# Mutating a minibinder against a Pseudomonas flavin reductase family protein

The target was a flavin reductase family protein from an unclassified Pseudomonas.

Target sequence: MQPEIFKEGMRRLAASVCIITTQDLMGVRYGITATAVCSVTADPPMLLCCMNRSNGSYDSFLKSGRFAVNLLGTRDNSIATRFAGRLSADERFQDGDWGELATGAPVLLTAEACFDCETAQVIDVGTHTIFLGSIKEILLSQERSECLLYGDGQYGRFNIAKSA

Starting binder sequence: MVTLYVVGRKRGSDEVVELEIEVSEEELEKVLEEVAKELKDYDVNLFLREEGGINEKAFELVEKYRKIFASQ

None of these binders was made or assayed; all structures and binding effects are predictions.

## Trial 1: Glu60Lys

Glu60, in the binder's second helix, had no lasting contact with the target. Replacing it with lysine increased predicted affinity, and this variant became the running best. Lys60 made no lasting contact either, so the contacts did not explain the gain.

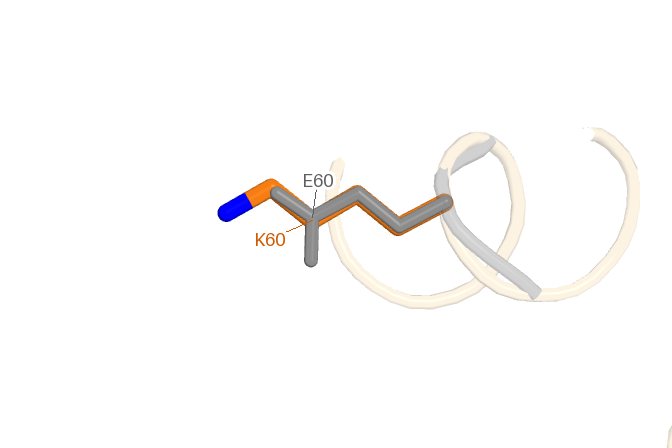
Glu60Lys, with the old side chain gray and the new orange; target residues, blue in other close-ups, are too distant to appear. Only one of the repeated predictions is pictured each time, with dashes for its possible hydrogen bonds; the text follows the consensus of the predictions, so the two can differ.

## Trial 2: Leu48His+Arg49Leu

In binder strand 3, the Leu48 backbone hydrogen-bonded to target Gln121 and Val122. Arg49 formed a salt bridge with target Asp124, hydrogen-bonded to Tyr58 and lay against Leu62 and Val122, close to the target's like-charged Arg53. Predicted affinity decreased sharply, and no reliable binding mode emerged. Leucine cannot replace arginine's polar bonds, a plausible cause, although His48 may have contributed.

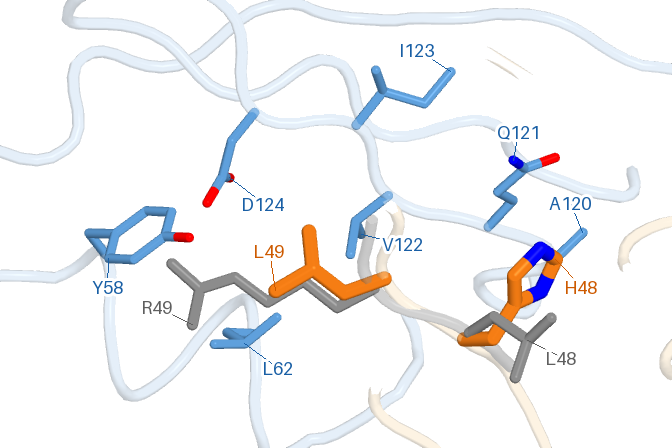
Leu48His+Arg49Leu among target residues including Tyr58, Leu62, Val122 and Asp124.

## Trial 3: Glu50Arg

Binder Glu50 hydrogen-bonded to target Gln121 and paired backbone to backbone with Val122 and Asp124. Arginine brought a large decrease in predicted affinity. The binder's placement became uncertain, perhaps because a longer, positive side chain could not reproduce the bond to Gln121.

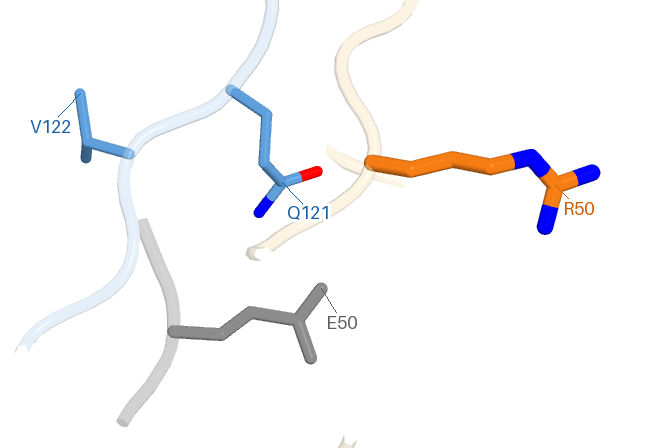
Glu50Arg overlaid on the earlier design's pose, with target Gln121 and Val122.

## Trial 4: Glu18Gln

Glu18, in binder strand 2, rested against target Leu25. Predicted affinity was essentially unchanged with glutamine, so the running best stood. Gln18 touched target Leu25 and Lys63, and binder Val7 settled against Ser64. The negative charge appeared dispensable.

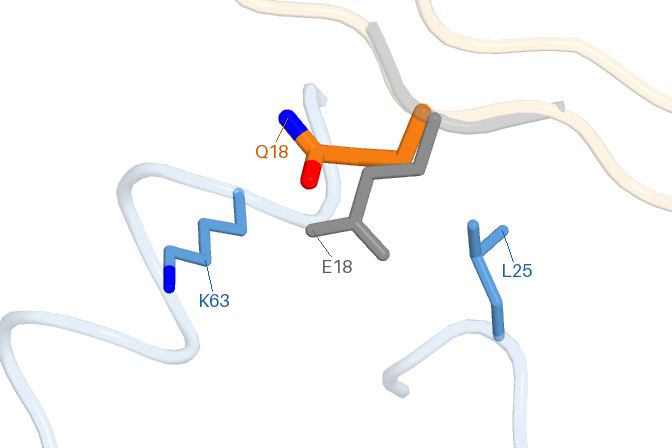
Glu18Gln beside target Leu25 and Lys63.

## Trial 5: Glu51Arg+Phe59Trp

Binder Glu51 only grazed target Asp124, whereas Phe59, in helix 2, packed against target Gln121 and Leu132. Together the mutations greatly decreased predicted affinity and left the complex poorly defined. The larger tryptophan ring may not have fitted, but its effect could not be separated from the charge reversal.

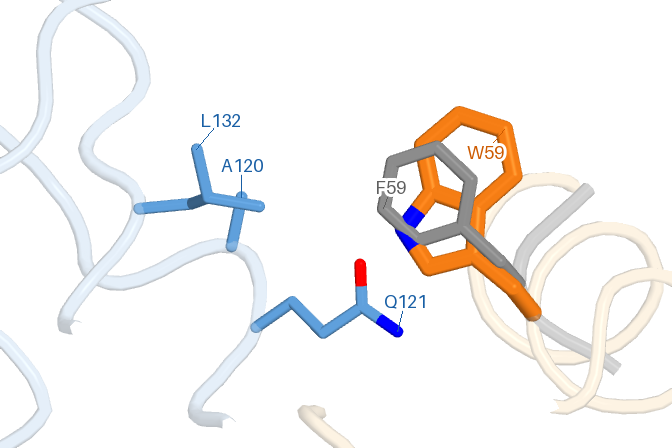
Phe59Trp with target Ala120, Gln121 and Leu132.

## Trial 6: Glu50Asp+Arg66Glu

Binder Glu50 bonded to the target strand at Gln121, Val122 and Asp124, while Arg66 touched target Ala120 and formed a salt bridge with Glu118. Predicted affinity decreased steeply, with no dependable pose. Aspartate may have been too short to reach Gln121, and Glu66 may have repelled Glu118.

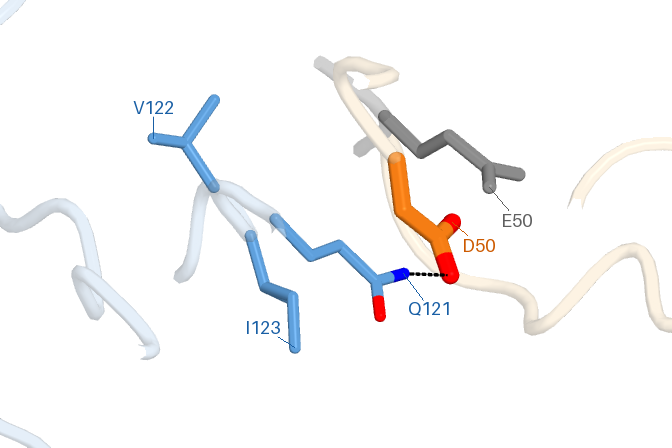
Glu50Asp with target Gln121, Val122 and Ile123.

## Trial 7: Val7Ser+Asn45Gln

Binder Val7 brushed target Lys63 and Ser64. Asn45 hydrogen-bonded to the target backbone at Gly65 and Thr119 and touched Glu118. A large decrease in predicted affinity followed, and the binder could not be placed reliably. Glutamine's extra methylene could have misaligned the amide, or serine could have weakened the binder's first strand.

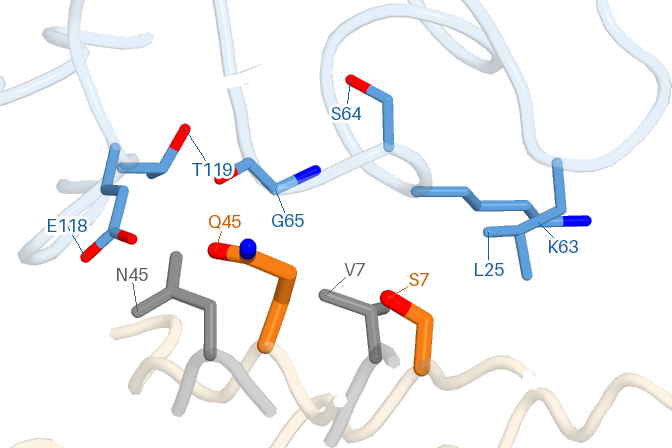
Val7Ser+Asn45Gln among target residues including Lys63, Ser64, Gly65 and Thr119.

## Trial 8: Phe69Leu

Phe69, late in binder helix 2, had no persistent target contact. Leucine left predicted affinity about the same and was not kept. Leu69 also stayed off the target. Elsewhere, binder Arg66 traded its Glu118 salt bridge for a bond to the target's Ala120 backbone, and binder Glu18 and Asn45 lost some packing, apparently at little net cost.

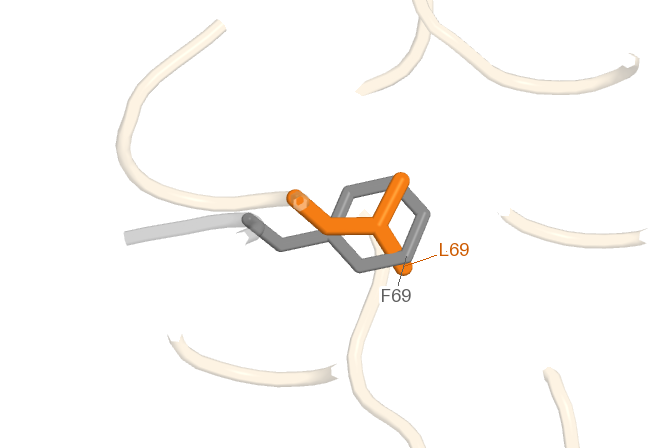
Phe69Leu, with no target residue near enough to show.

## Trial 9: Tyr5Asn+Phe47Met+Phe59Tyr

Three aromatic binder residues changed: Tyr5 had touched target Leu62; Phe47 had covered Leu62, Gly65, Thr119, Ala120 and Val122; and Phe59 had met Gln121 and Leu132. Predicted affinity decreased greatly, and no convincing complex remained. Removing two rings and adding a hydroxyl to the third probably disrupted nonpolar packing, though no single mutation could be blamed.

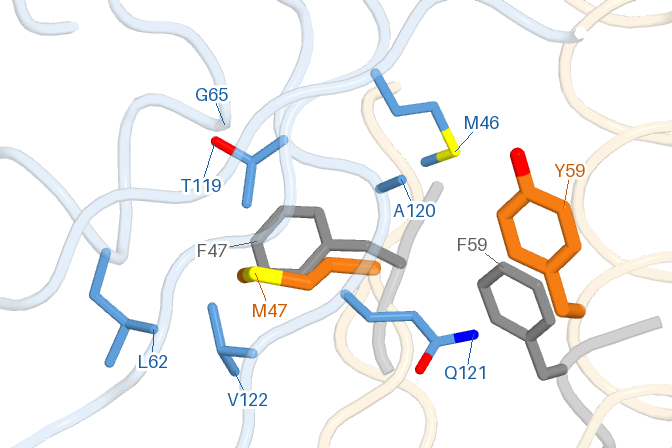
Phe47Met+Phe59Tyr among target residues including Leu62, Ala120, Gln121 and Val122.

## Trial 10: Glu18Gln+Ala58Leu

Binder Glu18 lay against target Leu25, while Ala58, in helix 2, had no regular target partner. The pair increased predicted affinity and joined Glu60Lys in the running best. The contact changes matched trial 4, where Glu18Gln alone was neutral. That pointed to Leu58, alone or together with Gln18. Lacking stable target contacts, it may have improved packing within the binder.

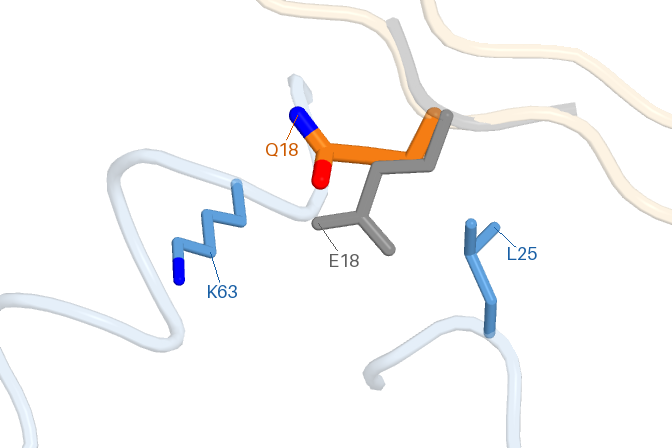
Glu18Gln with target Leu25 and Lys63.

## Trial 11: Tyr42Trp+Leu46Ile+Phe69Leu

Binder Tyr42 and Phe69 lacked consistent target contacts, and Leu46 only skimmed target Thr119. Predicted affinity increased, and all three mutations were carried forward. The new residues engaged the target no more than the old, and binder Gln18 lost contact with Leu25, so the contacts offered no explanation. Isoleucine's preference for strands might have steadied strand 3, but its contribution was not isolated.

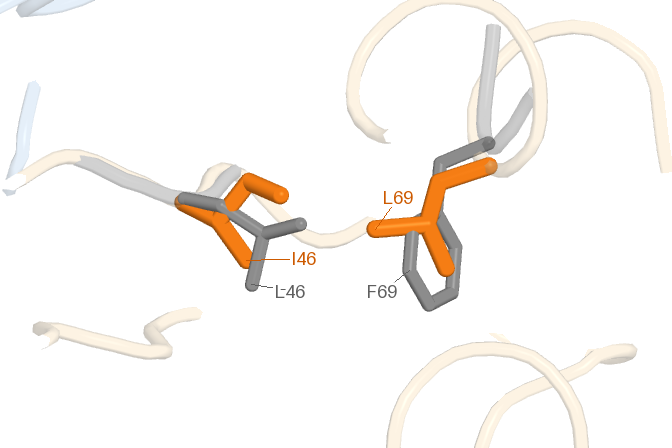
Leu46Ile+Phe69Leu, with no target residue close enough to appear.

## Trial 12: Phe47Tyr

Binder Phe47 spanned target Leu62, Gly65, Thr119, Ala120 and Val122. With tyrosine, predicted affinity held roughly level, leaving the running best in place. Tyr47 hydrogen-bonded to the target backbone at Leu62 and Gly65 but lost packing against Leu62 and Val122, and binder Gln18 released Lys63. The polar gains probably just offset the lost packing.

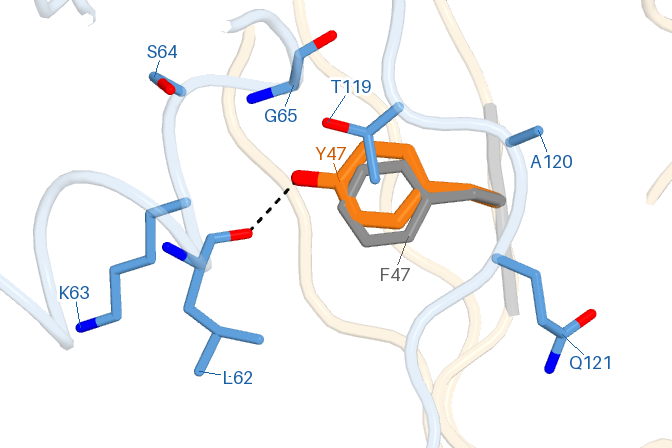
Phe47Tyr among target residues including Leu62, Gly65, Thr119 and Ala120.

## Trial 13: Phe59Glu

In the running best, Phe59 sat against target Ala120, Gln121 and Leu132. Glutamate sharply decreased predicted affinity. Glu59 retained only Gln121, binder Glu50 and Ile54 lost their interactions with that residue, and binder Arg9 lost its bond to the Leu25 backbone. A charge on this largely nonpolar patch seemed to loosen the wider interface.

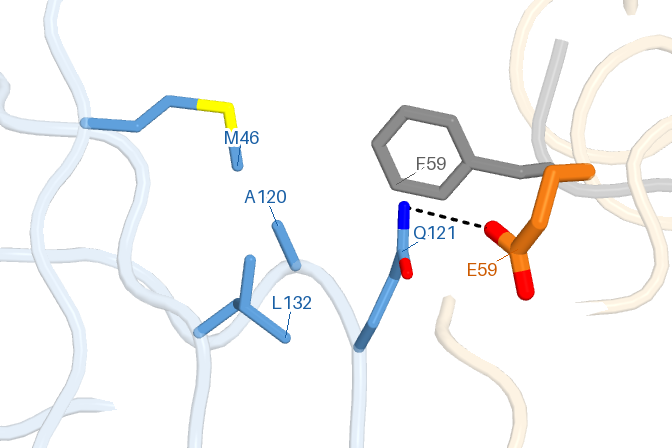
Phe59Glu with target Met46, Ala120, Gln121 and Leu132.

## Trial 14: Tyr5Ile+Gly53Ile

Binder Tyr5 leaned on target Leu62, and Gly53, in a binder loop, lightly touched target Ile123. The decrease in predicted affinity was large, and the binding mode became unclear. Isoleucine may have distorted a loop that relied on glycine's flexibility, or failed to replace the tyrosine ring.

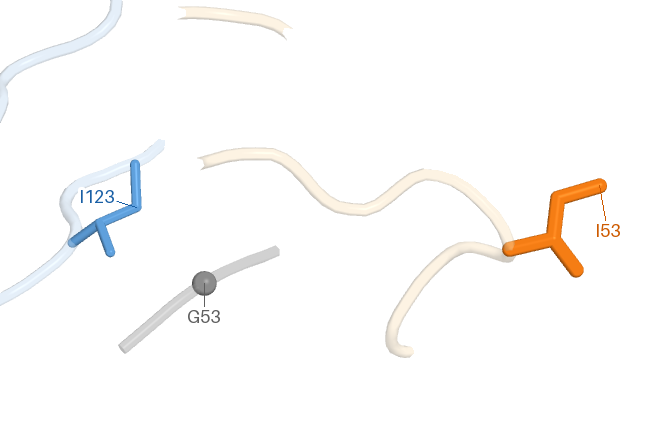
Gly53Ile overlaid on the earlier design's pose, beside target Ile123.

## Trial 15: Tyr5Glu+Val7Tyr+Gly8Leu

Along binder strand 1, Tyr5 contacted target Leu62, Val7 met Leu25 and Ser64, and Gly8 grazed Leu25. Predicted affinity decreased steeply, leaving no trustworthy pose. A charge beside Leu62, crowding from two larger side chains, or both could have been responsible.

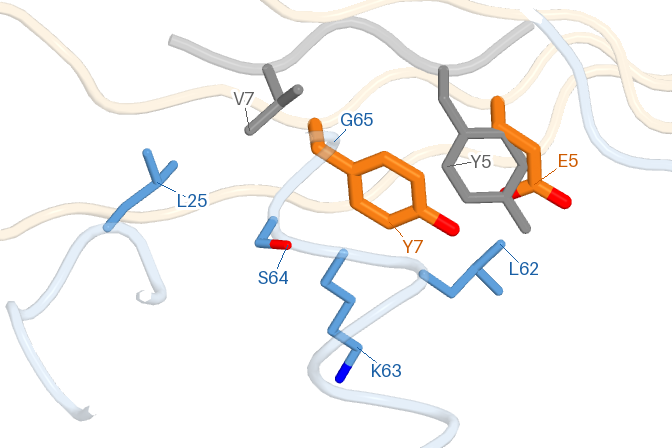
Tyr5Glu+Val7Tyr among target residues including Leu25, Leu62 and Ser64.

## Trial 16: Glu50Arg

This mutation recurred on the updated running best, where Glu50 still bonded to target Gln121, Val122 and Asp124. Predicted affinity again decreased greatly. This time the backbone pairing survived and binder Gln18 regained Leu25, but the hydrogen bond to Gln121 disappeared. Glutamate's side chain therefore seemed to matter beyond the strand pairing.

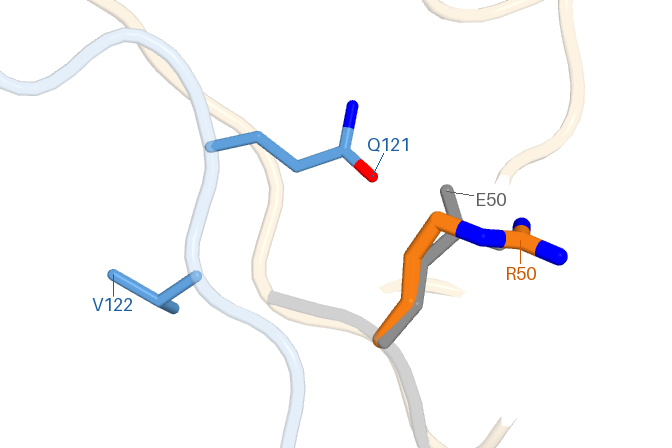
Glu50Arg with target Gln121 and Val122.

## The final design and what the target wants

The best design came from trial 11 and carried Glu18Gln+Tyr42Trp+Leu46Ile+Ala58Leu+Glu60Lys+Phe69Leu. Its predicted affinity was far above the starting binder's, and its interface was modelled with confidence.

Final binder sequence: MVTLYVVGRKRGSDEVVQLEIEVSEEELEKVLEEVAKELKDWDVNIFLREEGGINEKLFKLVEKYRKILASQ

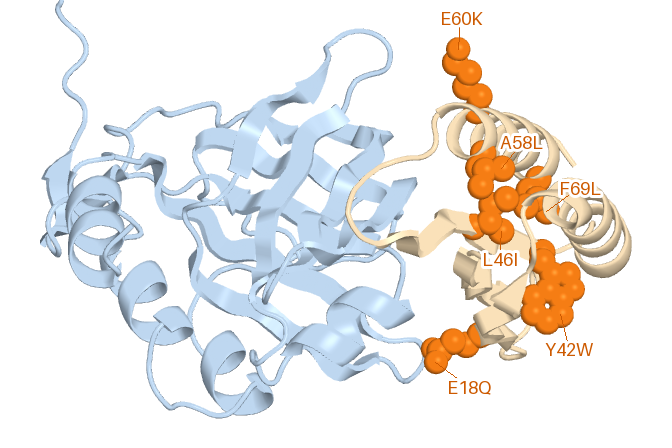
The final complex, with the target pale blue, the binder pale orange and side chains differing from the start as orange spheres.

The predictions favor a binder whose backbone at Leu48, Glu50 and Gly52 pairs with the target strand from Gln121 to Asp124. Single mutations supported glutamate at binder position 50, bonding to Gln121, and a nonpolar ring at 59, against Ala120 and Leu132. Position 47 accepted either phenylalanine or tyrosine.

Combined mutations suggested, less directly, keeping binder Tyr5 against target Leu62, Asn45 on the target backbone, and Arg49 and Arg66 opposite target Asp124 and Glu118. The predictions disfavor arginine at 50, negative charge at 59 and, more tentatively, bulk at 7, 8 and 53. They favor preserving the central contacts while varying positions with little or no target contact, which featured in every gain.